Researcher: A tryptophan on a strand marks this site, near a pair of valines and a histidine. The target is a DUF4440 domain-containing protein from leotiomyceta, possibly just one domain of it, and the binder is a nanobody.

Target: MTSIIQNSSPVDVVKAFIACVRTKDVEHMRKMMHPKATACLIRENEPHFKPLAEAIDPLAKAEQELVEVSWDEVEHIDGEYATVWATWSMHWDGELHQLGSSSYSCWKSPLSGWIILTMSDVARPPNDTVRV

Starting nanobody: EVQLVESGGGVVQPGGSLRLSCVASRIIDSLKVMAWYRQTPGNQRDWLATILVDGYTFYADSVKGRFTVSRDNAKNTVYLQMNSLRPEDTALYYCRDLVRGYWGQGTLVTVSS

Co-folded model of the target and the binder:
């Protein structure tokens, strides 16, 4: 993949960003987001605000196998601005750890194509404690 | 209404193979995260394998290398290919939709020595 040629749609950028979780490729994730990108993570019914870089940088040091997948993506595009909704699951070491939904905002950079500006999500544990 | 239906169980000799199927009803518009379990009488259901929406898989150590989970999204179906079967694989086999929490009714596999 070349960083100069960016024909990816907003939803393709978000799916590629999510796919980097399993390879722990934080350097590639940073190229798909604005340096000032922000995150709002809803956990235990509380919003937590931080730079998106702070949310993803720990992936490089994680010892667990982490696998996130998404589905039912919806994108809306208005010129140089887009949003992408996604439903997702996160597995740690093969066990379903979290389910959730995310909302991304994206901007079409003249140099880079679509990149992430913001991400917010909610995560919840799975209901059933007898799995895996 | 039944949401998941397993089939393909039966009697097989040790070393043999079986392929199980799990067909989702049309109420389940698409498969997301699907898993296979098995249960012997008096015991909890044991997790065997999981397949994610993109085809990524996980396996329990007890079946890794012998069992393969796969999916056919066009048929709304998940499969469990079981090779090198052993008497201890005798069980009732279930598929499960991990996102929605549905269980199938199960299909019996008997490996007789």
């Amino acid at each position: 993949m070349t960083s100069i040629i960016q024909n990816s749609s907003p939803v393709d950028v978000v799916k590629a960003f999510i796919a980097c979780v399993r390879t722990k490729d934080v350097e590639h994730m940073r190229k798909m987001m604005h340096p000032k990108a922000t995150a709002c993570l809803i956990r235990e019914n509380e919003p937590h605000f931080k730079p998106l870089a702070e949310a993803i940088d720990p992936l490089a040091k994680a010892e667990q196998e982490l696998v996130e997948v998404s589905w039912d993506e919806v994108e809306h595009i208005d010129g140089e601005y887009a949003t992408v909704w996604a439903t997702w699951s996160m597995h740690w070491d093969g066990e379903l750890h979290q389910l959730g939904s995310s909302s991304y905002s994206c901007w079409k950079s003249p140099l880079s194509g679509w990149i992430i500006l913001t991400m917010s999500d909610v995560a919840r544990p799975p209901n059933d404690t007898v799995r895996v | 209404e039944v949401q998941l239906v397993e089939s393909g169980g039966g009697v097989v000799q040790p070393g043999g193979s079986l392929r199980l199927s799990c067909v989702a009803s049309r109420i389940i518009d698409s498969l997301k995260v699907m898993a296979w379990y098995r249960q012997t009488p008096g015991n909890q259901r044991d997790w065997l394998a999981t397949i994610l929406v993109d085809g990524y898989t996980f396996y329990a150590d007890s079946v890794k290398g012998r069992f393969t989970v796969s999916r056919d999204n066009a048929k709304n179906t998940v499969y469990l290919q079981m090779n090198s079967l052993r008497p201890e694989d005798t069980a009732l086999y279930y598929c499960r939709d991990l996102v929605r929490g549905y269980w199938g009714q199960g299909t019996l596999v008997t490996v007789s020595s």

Modeller: All structures and outcomes here are model predictions, untested by experiment. Numbering is sequential along each chain rather than by an antibody scheme. Each candidate is compared with the reference, the best design so far, and every replacement is in the nanobody.

Researcher: What does L52I+V99L do?

Modeller: It is predicted to be strongly deleterious. In the reference, Leu52 in CDR2 rests against the target's Val67, Val69 and His91, and Val99 in CDR3 against its Trp71. The candidate cannot be placed reliably. Both replacements stay hydrophobic, so shape may matter.

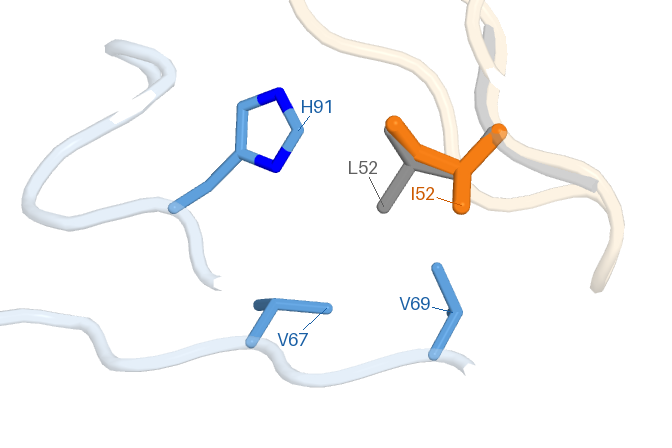
L52I laid onto the reference pose, with the old side chain gray, the new one orange and target Val67, Val69 and His91 blue. Here and below, any dashes link polar atoms that lie close in one sampled model; the text counts only contacts that most of the models share.

Researcher: And K32L, in CDR1?

Modeller: The modelled interface deteriorates sharply. Lys32 lies against the target's Trp71 and forms a salt bridge with its Asp72. Leucine cannot pair with a charge, which may contribute to the uncertain placement.

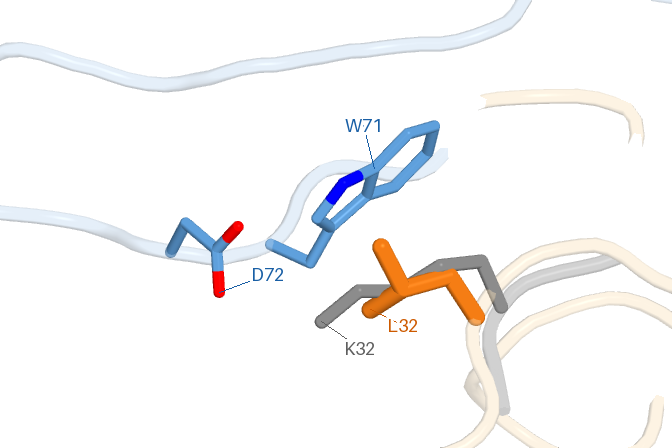
K32L beside target Trp71 and Asp72.

Researcher: How does D54V fare?

Modeller: It is far inferior by the score, with no dependable binding mode. Valine removes the CDR2 carboxylate that pairs with the target's Arg22, suggesting that this salt bridge helps anchor the loop.

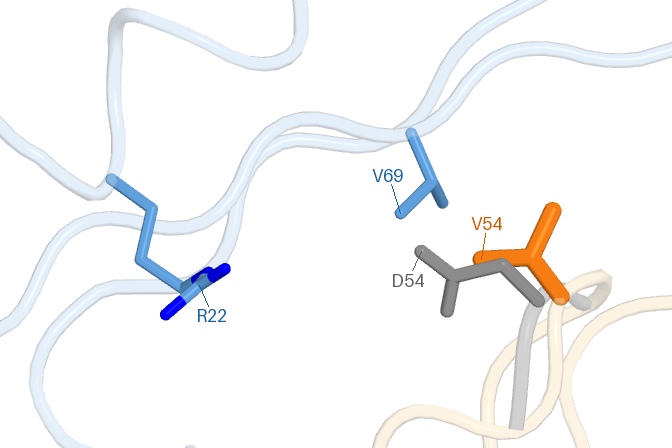
D54V with target Arg22 and Val69.

Researcher: What about K32V+F58N?

Modeller: It is predicted to bind much more weakly. Besides losing Lys32, it gives up the CDR2 ring that covers the target's Val67, His91 and Gly94. Either loss could explain why no clear arrangement emerges.

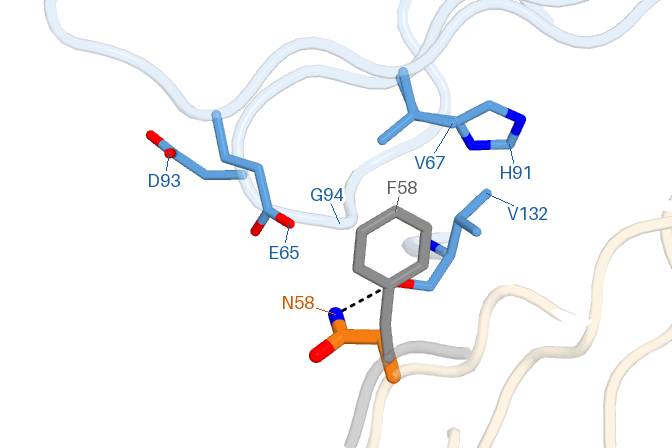
F58N near target Val67, His91 and Gly94.

Researcher: What happens with V53R?

Modeller: The prediction is strongly deleterious, and the docking is uncertain. Val53 in CDR2 nestles against the target's Val69 and Trp71, a largely nonpolar spot that probably suits a long, charged side chain poorly.

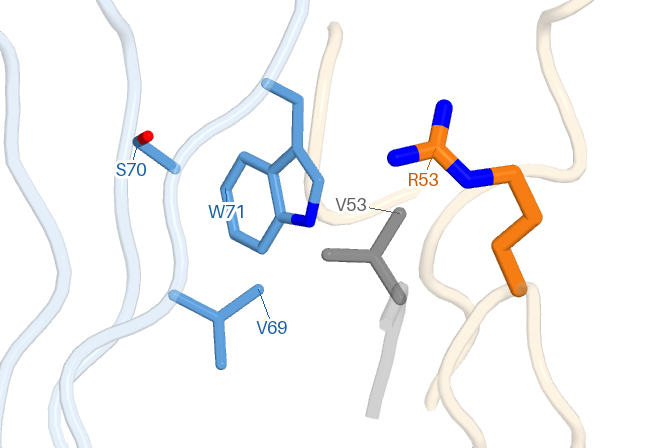
V53R facing target Val69, Ser70 and Trp71.

Researcher: And Y56L?

Modeller: The modelled interface deteriorates greatly and loses its definition. Tyr56 in CDR2 leans on the target's Arg22 and Val67 while hydrogen-bonding to its Glu65. Leucine offers neither a flat ring nor a hydroxyl, and both may count.

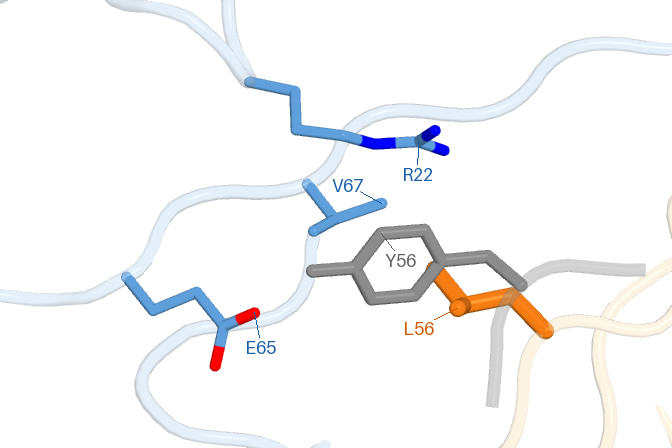
Y56L among target Arg22, Glu65 and Val67.

Researcher: How about F58L+R96N?

Modeller: By the score it is far inferior. It removes the Phe58 ring and the salt bridge from Arg96 in CDR3 to the target's Asp128. The complex is unresolved, and the two effects cannot be separated.

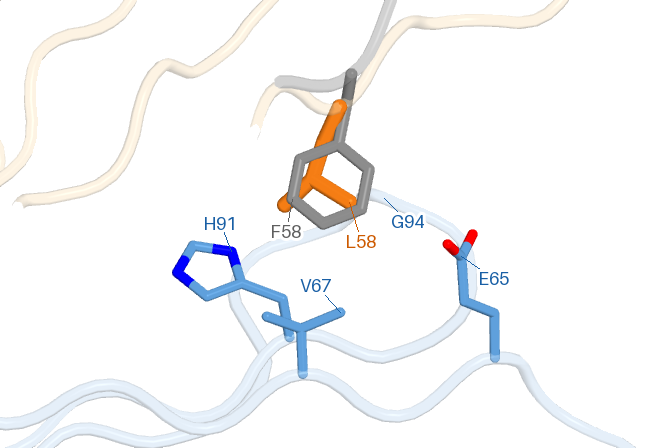
F58L beside target Val67, His91 and Gly94.

Researcher: What comes of Y56L+L98T?

Modeller: Much weaker binding is predicted, without a credible placement. Leu98 in CDR3 only grazes the target's Leu96. Since Y56L alone has a similar effect, this says little about threonine.

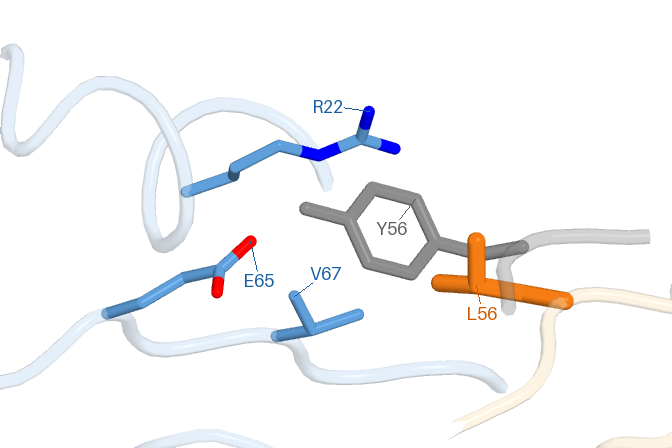
Y56L near target Arg22, Glu65 and Val67.

Researcher: What does L52Y do?

Modeller: The modelled interface improves greatly, and this becomes the reference. Tyr52 meets the same target residues as leucine, Val67, Val69 and His91, but the nanobody shifts. Its framework now engages a target loop and the adjoining strand: Tyr37 hydrogen-bonds to Glu95, while Trp47 contacts Asp93 and hydrogen-bonds to the Gly94 backbone.

In exchange, the nanobody's Lys32 loses its salt bridge, Trp47 leaves target Val132, and Val53 leaves target Trp71. The larger ring seems to favor a better overall seating.

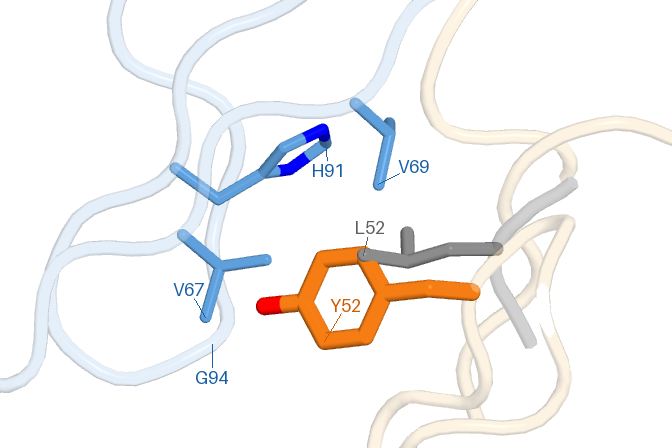
L52Y with target Val67, Val69, His91 and Gly94.

Researcher: From there, what about Y56V+R96H?

Modeller: It is predicted to be highly deleterious, with no settled orientation. Valine cannot reproduce Tyr56's hydrogen bond to target Glu65, and mostly uncharged histidine is a poor partner for target Asp128. Either could be responsible.

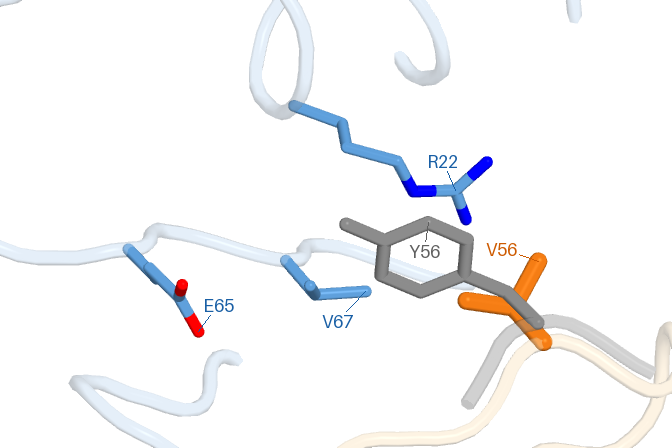
Y56V beside target Arg22, Glu65 and Val67.

Researcher: And Y52H?

Modeller: Predicted binding is far weaker, and the placement is unreliable. Histidine is smaller and more polar than tyrosine, so it probably covers the target's Val67, Val69 and His91 less well.

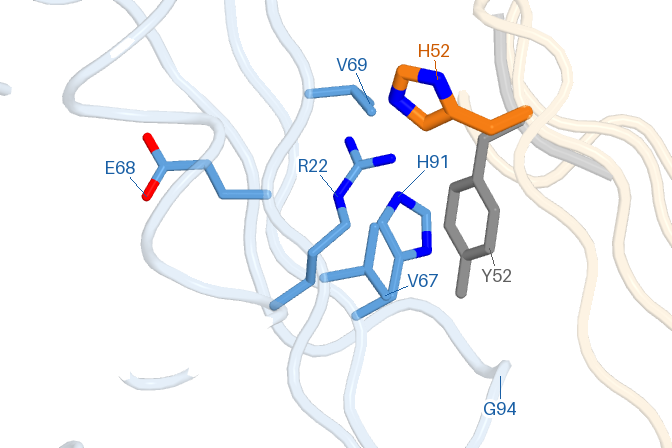
Y52H laid onto the reference pose, near target Val67, Val69 and His91.

Researcher: How does K32L+R96S compare?

Modeller: It is far inferior by the score. Leu32 still touches the target's Trp71, but Ser96 has no lasting contact where arginine paired with Asp128. The nanobody's Trp47 loses its hydrogen bond to target Gly94, and Val33 takes over from Val53 against target Val69. The effects apparently spread beyond the replaced positions.

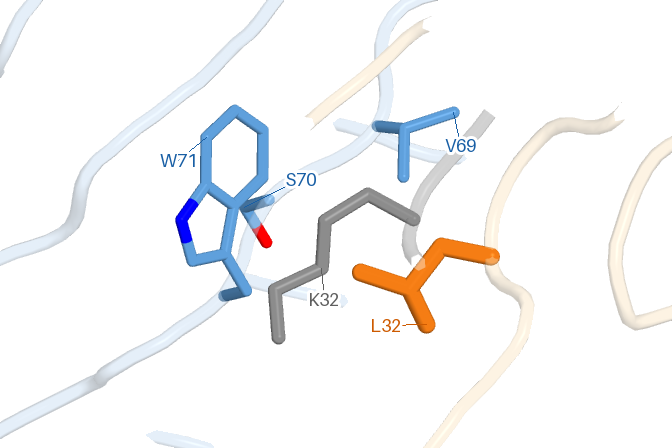
K32L near target Val69, Ser70 and Trp71.

Researcher: What about T50L?

Modeller: The modelled interface deteriorates badly, leaving no convincing fit. Thr50 in CDR2 sits against the target's Gly94 and hydrogen-bonds to its backbone. Leucine lacks the hydroxyl and may crowd that loop.

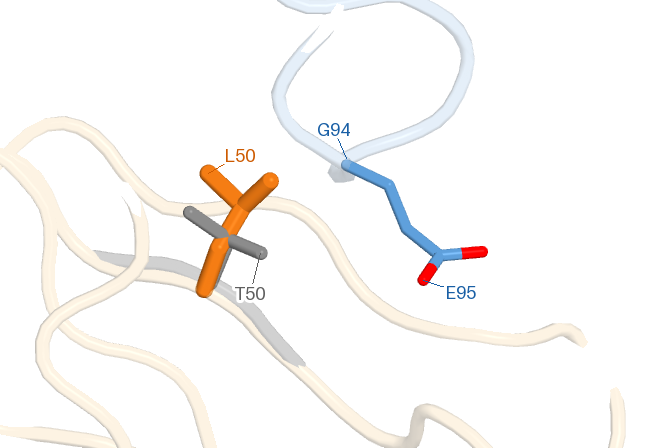
T50L laid onto the reference pose, beside target Gly94 and Glu95.

Researcher: And Y52F+L98F?

Modeller: The pair is predicted to bind far more weakly and cannot be placed with confidence. Position 52 loses its hydroxyl, while Leu98, now against the target's His91, becomes bulkier. Crowding is possible, so this does not establish that the hydroxyl is needed.

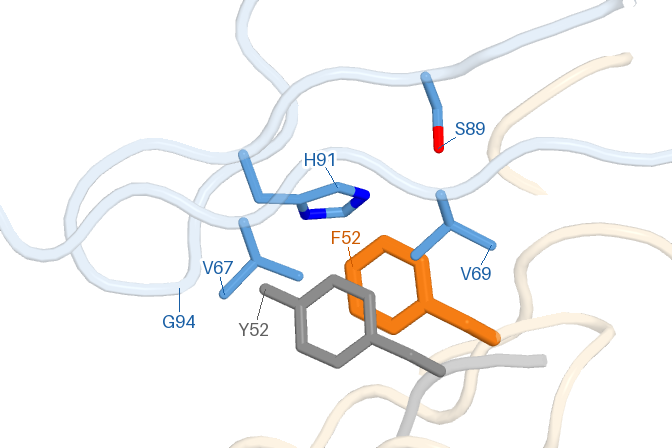
Y52F near target Val67, Val69 and His91.

Researcher: What is the effect of G55D+G101Q?

Modeller: It is predicted to be beneficial and becomes the reference. Gly101 in CDR3 only brushes the target's Asn127 and Thr129, whereas Gln101 reaches Leu96, Pro126 and Asn127 and hydrogen-bonds to the Asn127 backbone. Position 55 in CDR2 makes no persistent contact before or after. Glutamine is the likelier contributor, though it is never tried alone.

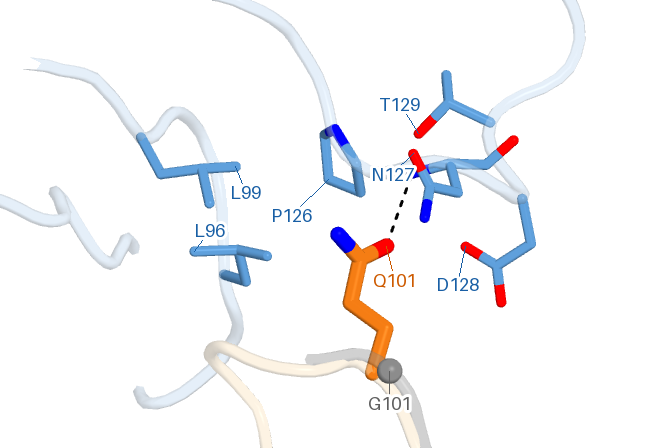
G101Q with target Leu96, Pro126 and Asn127.

Researcher: How does Y52I+R96N fare?

Modeller: The score rates it far inferior, and its position is uncertain. Arg96 no longer has a stable target contact in this reference, so suspicion falls mainly on the loss of Tyr52. Branched isoleucine may fit the target's Val67, Val69 and His91 poorly.

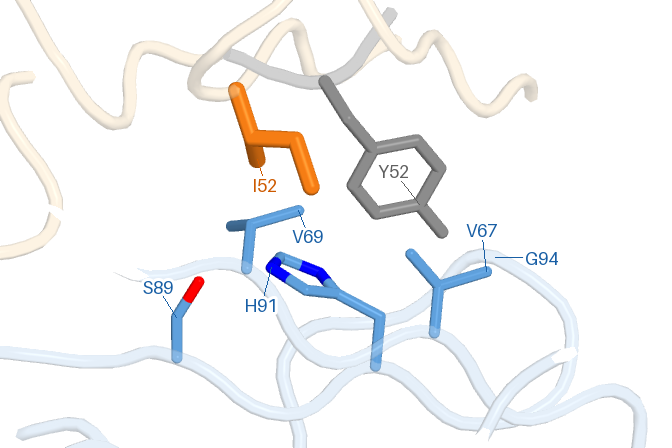
Y52I near target Val67, Val69 and His91.

Researcher: And V53I+L98S?

Modeller: It is predicted to bind more tightly and becomes the reference. Ile53 keeps valine's contact with the target's Val69. Ser98 only skims the target's His91 and Leu96, where leucine pressed on His91, and the nanobody's Phe58 leaves target Gly94. These contacts do not explain the gain, and neither replacement can be credited alone.

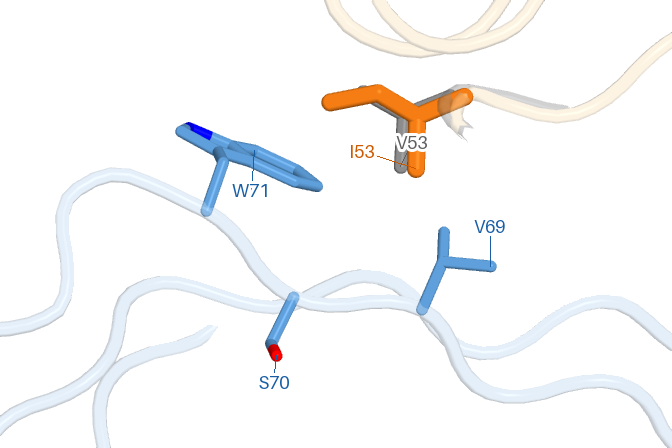
V53I beside target Val69, Ser70 and Trp71.

Researcher: Which design is best overall?

Modeller: That last one, carrying L52Y+V53I+G55D+L98S+G101Q. It is far superior to the start by the score, with a confidently predicted interface.

Final nanobody: EVQLVESGGGVVQPGGSLRLSCVASRIIDSLKVMAWYRQTPGNQRDWLATIYIDDYTFYADSVKGRFTVSRDNAKNTVYLQMNSLRPEDTALYYCRDSVRQYWGQGTLVTVSS

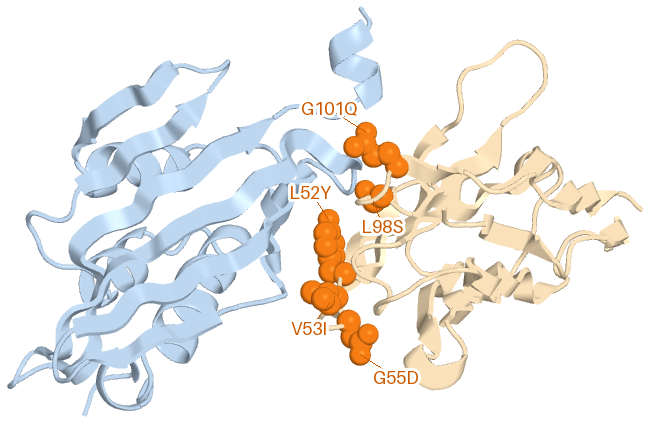
The final complex, with the target pale blue, the nanobody pale orange and side chains that differ from the start as orange spheres.

Researcher: What does this target want from a binder?

Modeller: The predictions favor a tyrosine at nanobody position 52 over the target's Val67, Val69 and His91, with a branched hydrophobe at 53 against Val69. Beside them, they favor an acid at 54 for target Arg22 and a tyrosine at 56 for Arg22 and Glu65. The target's Gly94 backbone and Glu95 are served by hydrogen bonds from the nanobody's Thr50, Trp47 and Tyr37.

With less certain individual roles, the favored design keeps Lys32 and Val99 against target Trp71, retains Phe58 by target Glu65 and Asp93, and reaches the target's Asn127 backbone with Gln101. Its Asp29 lies near the like-charged target Asp72, a possible liability that no candidate examines.

The predictions argue against histidine and probably isoleucine at 52, arginine at 53, and trading the polar groups at 50, 54 or 56, or the lysine at 32, for purely aliphatic side chains.